Reading a nanobody's grip on the protease Prp

The target is the ribosomal processing cysteine protease Prp from Clostridia, an enzyme that trims a ribosomal protein; the sequence used may be one domain of it. The binder is a nanobody, a single antibody domain that reaches its target mainly through three loops, CDR1, CDR2 and CDR3. Every structure and every outcome here is computed by a prediction model, not measured, and real binding may differ.

The target's sequence: MTEITVFLKGGKPIGFDAHGHTGYAECGEDIVCAAVSAITQTAAMGVSELVRCPAALEIKYGGLYLMLEKTVKGSKLQQAELILGTMLLGLRSVEQDYSDYLKLTEREV

The starting nanobody's sequence: QVQLVESGGGLVQAGGSLRLSCAASGFTSSFRFVYWYRQAPGKEREWVAAIAISTGNTRYADSVKGRFTISRDNAKNTVYLQMNSLKPEDTAVYYCNVIELSLLRPPGQYWGQGTQVTVSA

A model of the two together, with the target as the first chain:
Amino acid sequence: MTEITVFLKGGKPIGFDAHGHTGYAECGEDIVCAAVSAITQTAAMGVSELVRCPAALEIKYGGLYLMLEKTVKGSKLQQAELILGTMLLGLRSVEQDYSDYLKLTEREV
Amino acid sequence: QVQLVESGGGLVQAGGSLRLSCAASGFTSSFRFVYWYRQAPGKEREWVAAIAISTGNTRYADSVKGRFTISRDNAKNTVYLQMNSLKPEDTAVYYCNVIELSLLRPPGQYWGQGTQVTVSA
């Protein structure tokens, strides 16, 4: 099972922490793993490359961690929140169909 | 196979300069983020600077802002850390770290071996 925590501030997504493996299928054939990986990594690319938003991006215990820096404000913050909100919609859709393999948690910080 | 090789460390007097290099090979994605970290004896590793390979976007820790510059040479697949106005508190082993995003696989993280920087008073 993959566990993803999306961090909220004022109800808006500002980061996430992804852990574990989906365990849906063998490596290279796991469509749930591929979907989660594509959704989270595309969001990280958008925040970093398109918005050019200051964010911590790390690998922690085999999973991707992203957190917007506290100094992020204005239009960069709004754009990053939109990208992370889009990520959250995608992850919710995956969880709806594959809840035995993905646990999504939203946590206000 | 991924390899990271740091170089350019050494002994320098306070106020001096050094340029560190991180030469990379074996990556298959252009979506890479390169970090410099440092670790002094008995202390926790701390982040120093970062660059996104595809855009050239940079970030710096407050302790080095204005003194250090991270840059890239995509033709040589190499990232540099230019360190100016060095202080004794900059003494540490400096590590190159790369995060590679590949979309359909979990992200990769790779570390170099480290290079020693020693700044004498």

Residues are numbered sequentially along each chain shown. In the modelled complex, CDR3 lies along target helices and nearby strands. Its Leu101 rests on the target's Gln41 and Met45, Pro106 on Cys33, and Pro107 on Gln41, Ile59 and Leu64, while the backbone of Leu103 hydrogen-bonds to the target's Ala38 and Gln41. CDR1 adds Phe31 against Met45 and Phe33 against Ser48, Glu49 and Leu57. In CDR2, Ser54 and Thr55 hydrogen-bond to Glu49, Asn57 sits on Arg52, and Arg59 reaches Pro54 and the backbone of Ala55. This design is the first current lead; a mutant replaces it only if it is predicted to bind better.

The first mutant carries three substitutions: phenylalanine 33 to arginine, tyrosine 35 to isoleucine and serine 102 to glycine. In the binder, Phe33 covers the target's Ser48, Glu49 and Leu57, Tyr35 just grazes Leu57, and Ser102 uses its backbone to hydrogen-bond to Gln41. When comparing with the current lead, could you kindly tell me if this version has improved predicted binding to the target?

No, predicted binding is on a par, and the lead stays. Arg33 now hydrogen-bonds to the backbone of the target's Ala55 but keeps only Leu57 beneath it; the other two contacts persist. The binder's Arg59 loses its own bond to Ala55, so gains and losses may simply cancel.

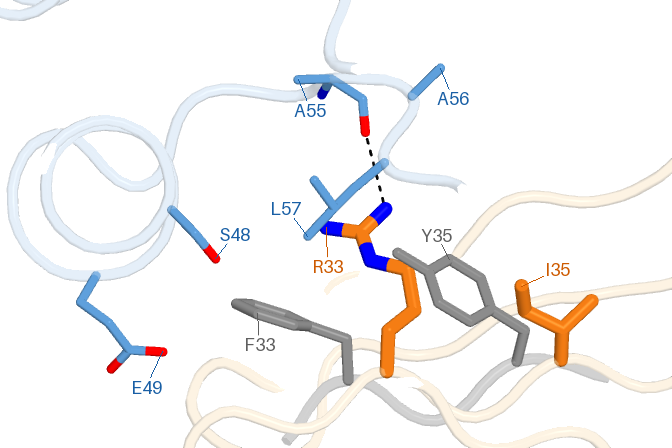
Close-up of phenylalanine 33 to arginine and tyrosine 35 to isoleucine, with old side chains gray, new ones orange, and the target's Ser48, Glu49, Ala55, Ala56 and Leu57 blue. These views use one predicted model apiece and draw its polar contacts as dashes; a bond that most other predictions lack is treated as absent in the text.

Next, glutamine 109 to valine, near the end of CDR3. Gln109 lies against the target's Ile59. Is this substitution likely to be harmful to predicted binding?

Yes, likely harmful, and the lead is unchanged. The model offers no placement of Val109 that can be trusted, so there are no new contacts to read. Valine is shorter and cannot hydrogen-bond through its side chain, which may be why it is a poor stand-in.

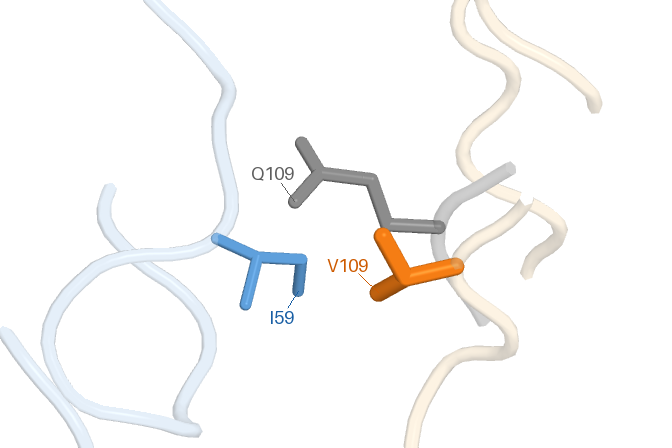
Close-up of glutamine 109 to valine beside the target's Ile59.

Now two CDR3 substitutions together: leucine 101 to phenylalanine and arginine 105 to alanine. Leu101 touches the target's Gln41 and Met45; Arg105 hydrogen-bonds to Gln41 through its backbone. Determine whether predicted binding rises.

Yes, it rises, and both substitutions enter the current lead. Phe101 reaches Gln41, Ala44, Met45, Leu57 and Leu64, while Ala105 keeps the backbone bond. The larger aromatic ring probably covers more of this greasy patch, though the pair was not separated.

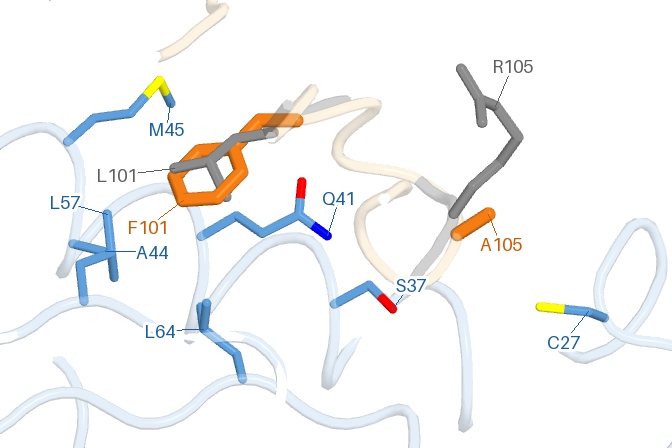
Close-up of leucine 101 to phenylalanine and arginine 105 to alanine, with the target's Cys27, Ser37, Gln41, Ala44, Met45, Leu57 and Leu64.

Another CDR3 mutant combines isoleucine 99 to methionine, alanine 105 to leucine and proline 107 to tryptophan. Ile99 sits on the target's Ile59, Ala105 makes its backbone bond to Gln41, and Pro107 touches Gln41, Ile59 and Leu64. Tighter or looser predicted binding?

Looser, by a wide margin, so the lead stands. None of the three new side chains is placed reliably. All are bulkier or longer than what they replace, and crowding is a plausible cause, but the trio cannot be untangled.

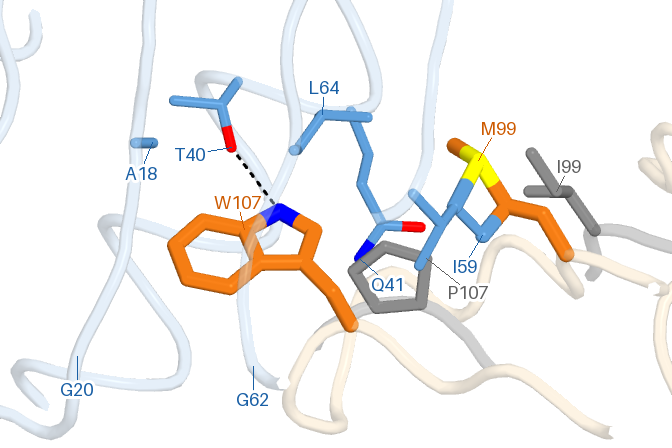
Close-up of proline 107 to tryptophan and isoleucine 99 to methionine, with the target's Ala18, Gly20, Thr40, Gln41, Ile59, Gly62 and Leu64.

Consider asparagine 57 to glutamate in CDR2 with isoleucine 99 to valine in CDR3. Asn57 hydrogen-bonds to the target's Glu49 and Arg52 and lies against Arg52; Ile99 rests on Ile59. Compared with the current lead, has predicted binding improved?

No, it is on a par, and neither substitution is kept. Glu57 forms a salt bridge with the target's Arg52, and Val99 still meets Ile59. The binder's Arg32 also pairs with Glu49, but Phe31 leaves Met45 and Thr55 drops its bond to Glu49. The new charge pairs may be offset by those losses.

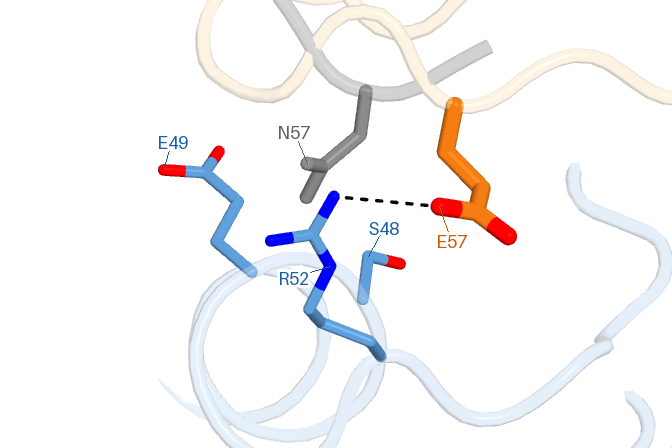
Close-up of asparagine 57 to glutamate near the target's Ser48, Glu49 and Arg52.

The next mutant joins phenylalanine 31 to tryptophan, phenylalanine 101 to serine and leucine 104 to tyrosine. Phe31 touches the target's Met45, Phe101 covers Gln41, Ala44, Met45, Leu57 and Leu64, and Leu104 meets Ala34. Are these substitutions likely to be harmful to predicted binding?

Yes, likely very harmful, and the lead holds. The model cannot settle any of the three. Serine is small and polar, so it would be expected to fill the greasy patch under position 101 poorly, but the other two changes may share the blame.

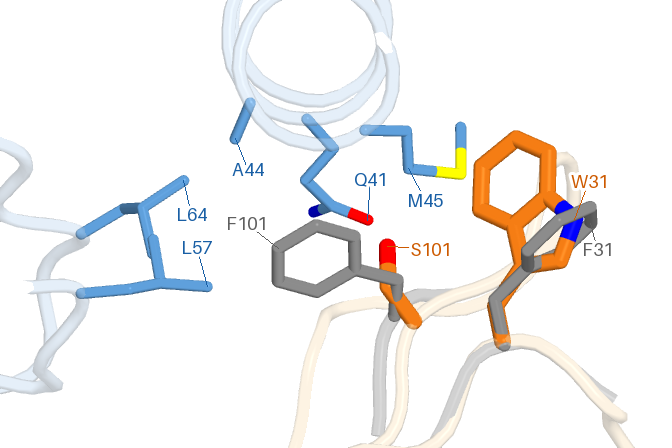
Close-up of phenylalanine 101 to serine and phenylalanine 31 to tryptophan, the mutant laid onto the earlier design's pose, with the target's Gln41, Ala44, Met45, Leu57 and Leu64.

Take leucine 104 to phenylalanine with proline 107 to valine. Leu104 meets the target's Ala34, and Pro107 rests on Gln41, Ile59 and Leu64. Determine whether predicted binding rises with this pair.

No, it falls sharply, and the lead is kept. Neither new residue has a dependable position. Both replacements are still greasy, so lost oiliness is not an obvious cause; size or the loss of proline's rigidity may matter.

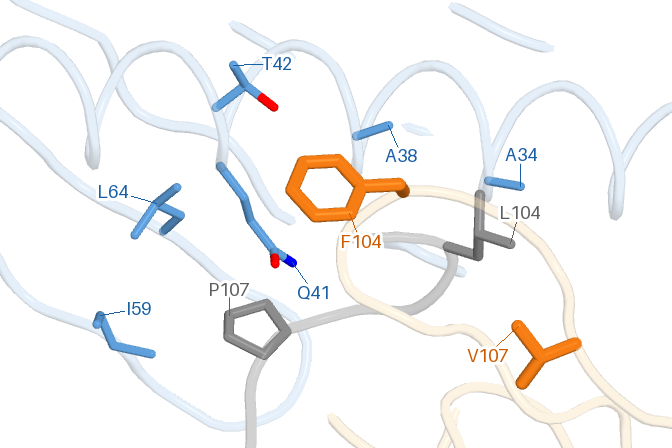
Close-up of leucine 104 to phenylalanine and proline 107 to valine, with the target's Ala34, Ala38, Gln41, Thr42, Ile59 and Leu64.

Asparagine 57 to aspartate now comes alone. Asn57 hydrogen-bonds to the target's Glu49 and Arg52 and lies against Arg52. Tighter or looser predicted binding?

Tighter, and Asp57 joins the current lead. It forms a salt bridge with the target's Arg52. Elsewhere, the binder's Arg32 pairs with Glu49 and Arg59 regains the backbone of Ala55, though Phe31 leaves Met45 and Thr55 its bond to Glu49. A negative charge facing a positive one is the likely benefit.

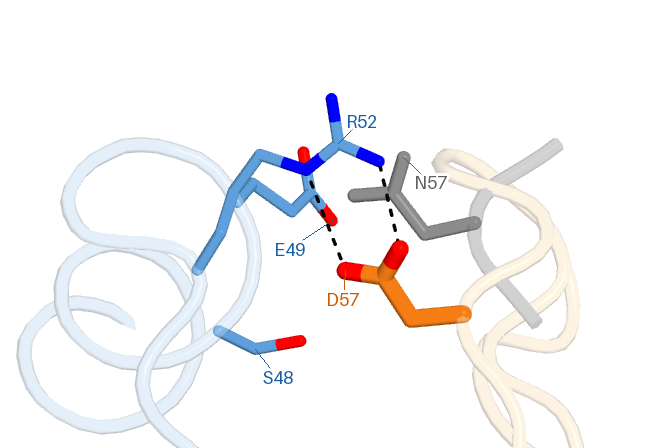
Close-up of asparagine 57 to aspartate near the target's Ser48, Glu49 and Arg52.

What about proline 106 to serine, alone in CDR3? Pro106 sits against the target's Cys33. When comparing with the current lead, has predicted binding improved?

No, it has declined heavily, and proline stays. Ser106 only brushes the target's Ser37, Gln41 and Gly62. Further off, the binder's Arg32 loses its salt bridge with Glu49 and Tyr35 its bond to the backbone of Leu57. A small polar side chain probably replaces proline's greasy contact badly.

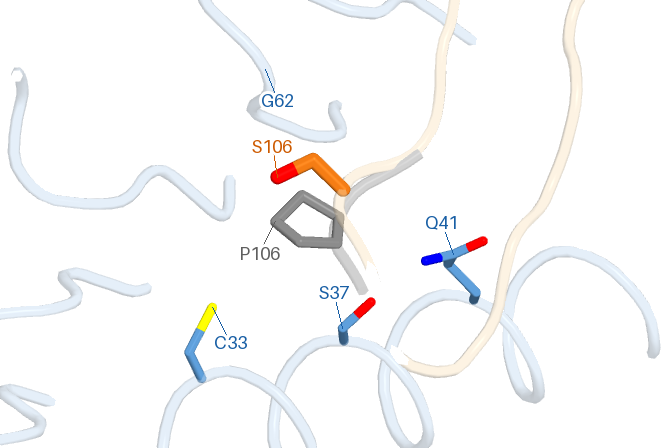
Close-up of proline 106 to serine with the target's Cys33, Ser37, Gln41 and Gly62.

Three substitutions follow: arginine 59 to glutamate, phenylalanine 101 to asparagine and proline 106 to leucine. Arg59 hydrogen-bonds to the backbone of the target's Ala55 and forms a salt bridge with Glu69; Phe101 covers Gln41, Ala44, Met45, Leu57 and Leu64; Pro106 meets Cys33. Is the set likely to be harmful to predicted binding?

Yes, likely very harmful, and nothing is carried forward. No new contact can be read with confidence. Glutamate 59 would put a negative charge near the target's negative Glu69, a probable penalty, but any of the three could contribute.

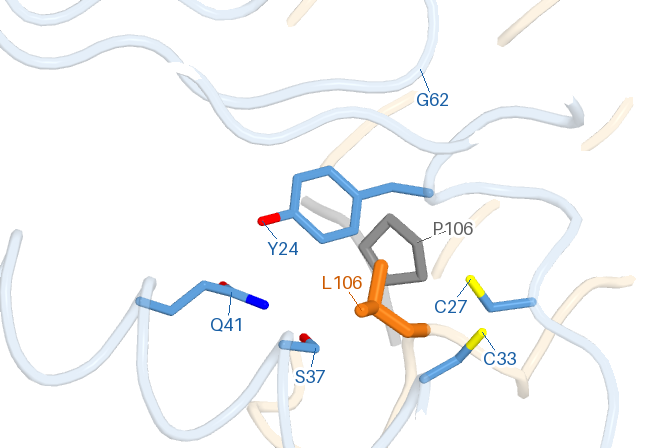
Close-up of proline 106 to leucine with the target's Tyr24, Cys27, Cys33, Ser37, Gln41 and Gly62.

Aspartate 57 to glutamate keeps the charge and lengthens the side chain. Asp57 holds a salt bridge with the target's Arg52. Determine whether predicted binding rises.

No, it falls, and Asp57 remains. Glu57 merely skims Arg52. Since the charge is unchanged, the extra length is the likelier reason.

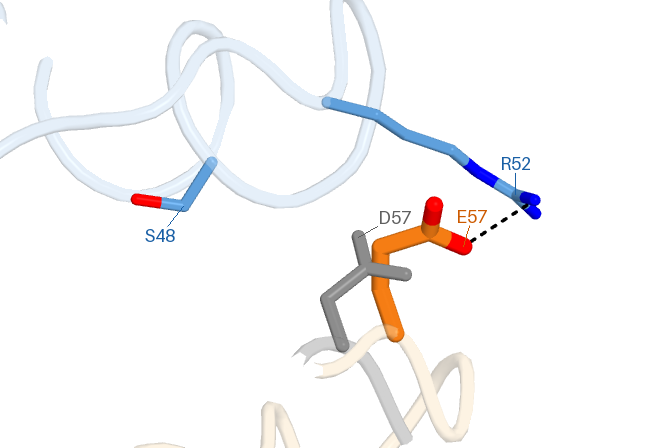
Close-up of aspartate 57 to glutamate with the target's Ser48 and Arg52.

Alanine 52 to valine is a small change in CDR2. Ala52 only just reaches the target's Ser48. Tighter or looser predicted binding?

Tighter, and Val52 enters the current lead. It makes light contact with Ser48 and Glu49, while the binder's Ile99 gains Leu57 and Leu104 loses Ala34. Valine's slightly larger greasy side chain may help, but these contacts do not fully explain the gain.

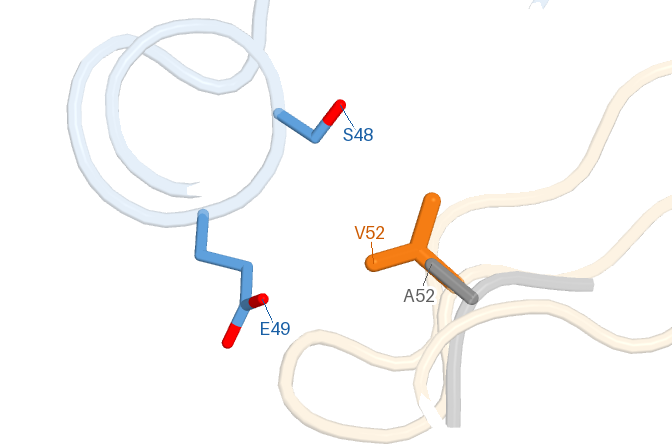
Close-up of alanine 52 to valine with the target's Ser48 and Glu49.

The next mutant has arginine 59 to isoleucine, isoleucine 99 to glycine and leucine 103 to phenylalanine. Arg59 bonds to the backbone of the target's Ala55 and pairs with Glu69; Ile99 covers Leu57, Glu58 and Ile59; Leu103 touches Gln41 and makes backbone bonds to Ala38 and Gln41. Does this version improve predicted binding over the current lead?

No, it is far weaker, and the lead stays. The whole pose shifts. The binder's Ile59 lies on the target's Ile59, Lys60 and Tyr61, Gly99 has no lasting contact, and Phe103 meets Ser37, Gln41 and Leu64. Losing arginine's charge and isoleucine's bulk probably hurts, but the shares are unknown.

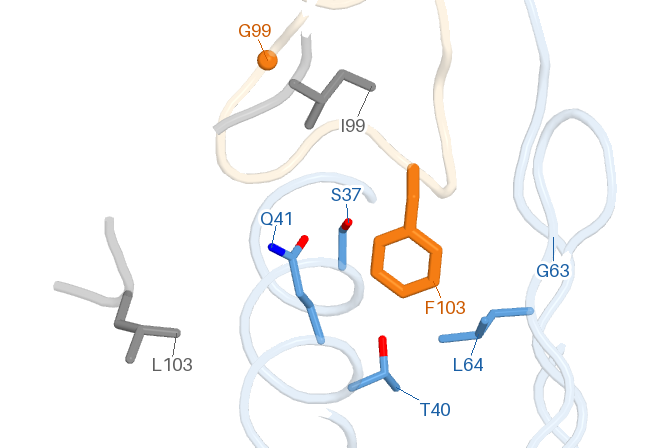
Close-up of leucine 103 to phenylalanine and isoleucine 99 to glycine, the old binder laid onto the new pose, with the target's Ser37, Thr40, Gln41, Gly63 and Leu64.

Now serine 54 to arginine, phenylalanine 101 to leucine and alanine 105 to arginine. Ser54 hydrogen-bonds to the target's Glu49, Phe101 covers Gln41, Ala44, Met45 and Leu64, and Ala105 makes backbone bonds to Ser37 and Gln41. Are these likely to be harmful to predicted binding?

No, likely neutral, and the lead is unchanged. Arg54 still lies on Glu49, Arg105 keeps both backbone bonds, and Leu101 retains only Gln41. The binder's Leu103 picks up Met45, which may repay part of what the smaller Leu101 gives up.

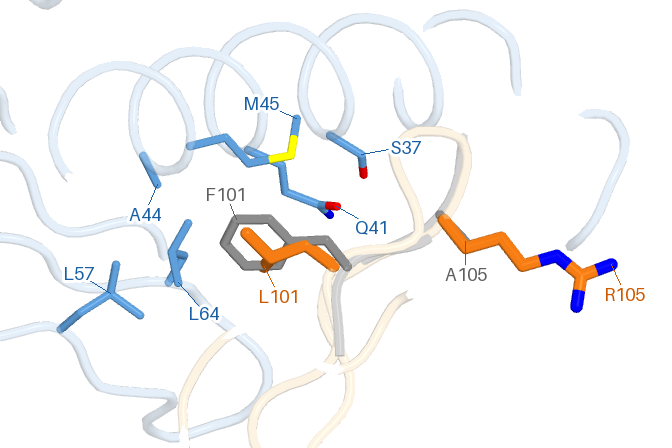
Close-up of phenylalanine 101 to leucine and alanine 105 to arginine, with the target's Ser37, Gln41, Ala44, Met45, Leu57 and Leu64.

Phenylalanine 101 to asparagine returns, this time alone. Phe101 covers the target's Gln41, Ala44, Met45 and Leu64. Determine whether predicted binding rises.

No, it falls steeply, and Phe101 stays. Asn101 has only faint contact with Gln41 and Met45, and the binder's Ile99 loses Leu57. A polar side chain is probably a poor match for this greasy patch.

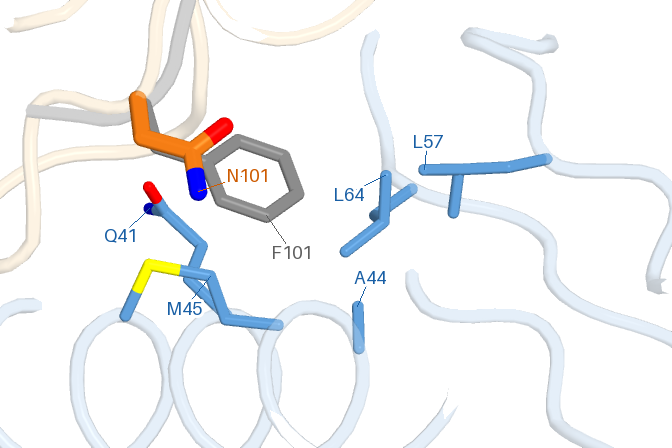
Close-up of phenylalanine 101 to asparagine with the target's Gln41, Ala44, Met45, Leu57 and Leu64.

Phenylalanine 101 to tyrosine keeps the aromatic ring and adds a hydroxyl. The old ring covers the target's Gln41, Ala44, Met45 and Leu64. Tighter or looser predicted binding?

Looser, again by a wide margin, so phenylalanine is retained. Tyr101 keeps Gln41, Ala44 and Met45 but loses Leu64, and the binder's Arg32 leaves Met45. The polar hydroxyl may be unwelcome here, although the contacts alone hardly account for so large a drop.

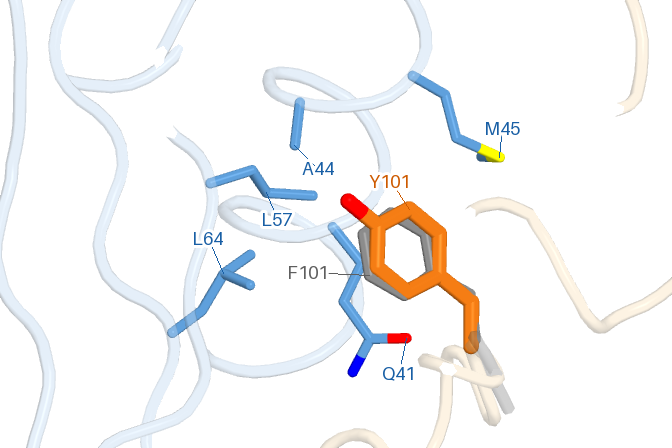
Close-up of phenylalanine 101 to tyrosine with the target's Gln41, Ala44, Met45, Leu57 and Leu64.

Aspartate 57 to glutamate is tried again, now with Val52 in the background. Asp57 holds its salt bridge with the target's Arg52. Compared with the current lead, has predicted binding improved?

No, it is on a par, and aspartate stays. This time Glu57 keeps the salt bridge and also lies along Arg52. Either acid can pair with arginine; why glutamate fares better here than before is not clear from the contacts.

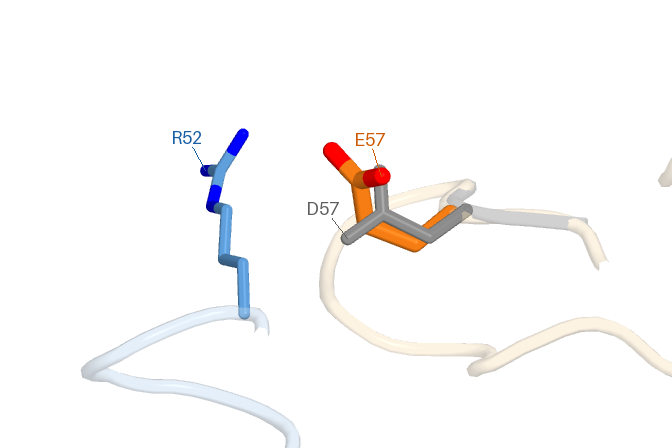
Close-up of aspartate 57 to glutamate with the target's Arg52.

The next mutant combines phenylalanine 33 to tyrosine, threonine 55 to valine and glycine 108 to arginine. Phe33 covers the target's Ser48 and Leu57, Thr55 lies on Glu49 and Arg52, and Gly108 has no steady contact. Is this set likely to be harmful to predicted binding?

No, likely beneficial, and all three join the current lead. Tyr33 covers Ser48, Glu49 and Leu57 and hydrogen-bonds to Glu49. Val55 keeps its predecessor's contacts, and Arg108 barely meets Ile59. Tyrosine's hydroxyl is a plausible source of the gain, but the three were not tested apart.

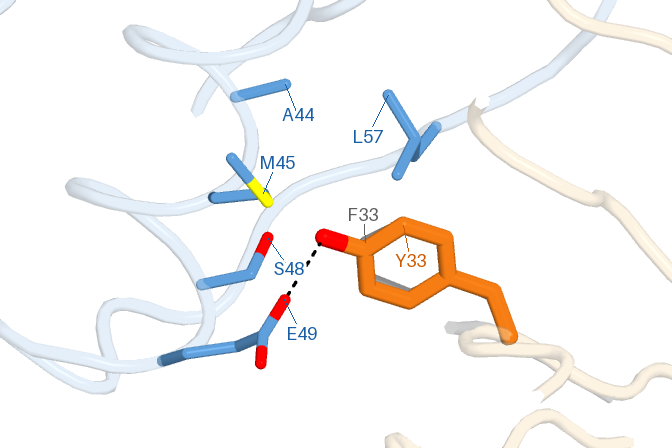
Close-up of phenylalanine 33 to tyrosine with the target's Ala44, Met45, Ser48, Glu49 and Leu57.

Consider serine 102 to asparagine in CDR3. Ser102 hydrogen-bonds to the target's Gln41 through its backbone. Determine whether predicted binding rises.

No, it stays flat, and serine is kept. Asn102 makes the same backbone bond. Because that contact does not use the side chain, exchanging the side chain probably matters little.

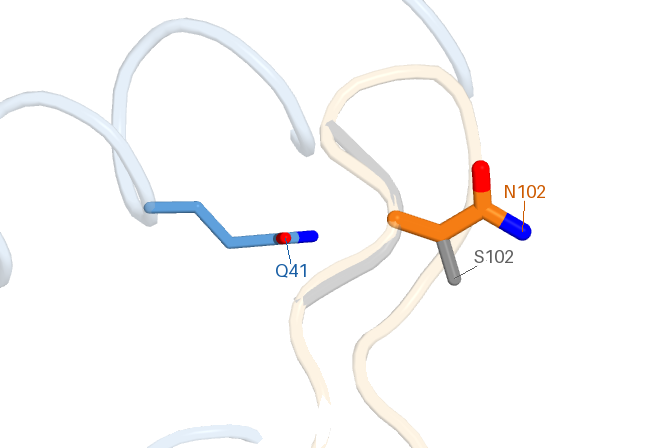
Close-up of serine 102 to asparagine with the target's Gln41.

The best design overall is therefore the lead that gained Tyr33, Val55 and Arg108, on top of Phe101, Ala105, Asp57 and Val52. It is predicted to bind far better than the starting nanobody.

The final nanobody's sequence: QVQLVESGGGLVQAGGSLRLSCAASGFTSSFRYVYWYRQAPGKEREWVAAIVISVGDTRYADSVKGRFTISRDNAKNTVYLQMNSLKPEDTAVYYCNVIEFSLLAPPRQYWGQGTQVTVSA

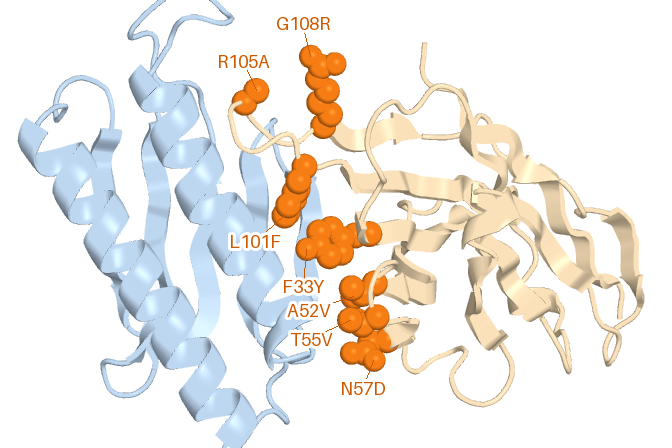
The whole final complex, with the target pale blue, the binder pale orange, and the side chains that differ from the start shown as orange spheres.

What does this target want from a binder? The predictions favor a greasy, aromatic anchor at binder position 101, over the target's Gln41, Ala44, Met45 and Leu64. Phenylalanine suits it best; asparagine and tyrosine each cost heavily when tried alone, while leucine holds level only in company with other changes. Beside it, proline at 106 is worth keeping, since serine alone is predicted to do great damage. Proline 107 also looks valuable, though its replacements were only tested within groups.

Around the target's charged residues, matching charge is favored. Position 57 wants an acid facing Arg52: aspartate is the safer choice, with glutamate ranging from level to worse. Arginine 59 pairs with Glu69, and both mutants that lose it fare far worse, always with other changes present. Arginine 32 pairs with Glu49 but was never varied. At position 33, tyrosine combines a ring over Leu57 with a hydrogen bond to Glu49, a promising but unisolated gain.

Some positions ask less of their side chains. Position 102 works through its backbone and tolerates asparagine, and glycine in a group. At 105 the backbone bonds survive both alanine and arginine, but a group containing leucine there fails. Position 52 benefits from valine, and position 109 prefers glutamine to valine. The predictions advise against polar residues at 101, serine at 106, and a negative charge near Glu69; they also urge caution with bulky changes along CDR3, where several combinations fail without revealing which member is at fault.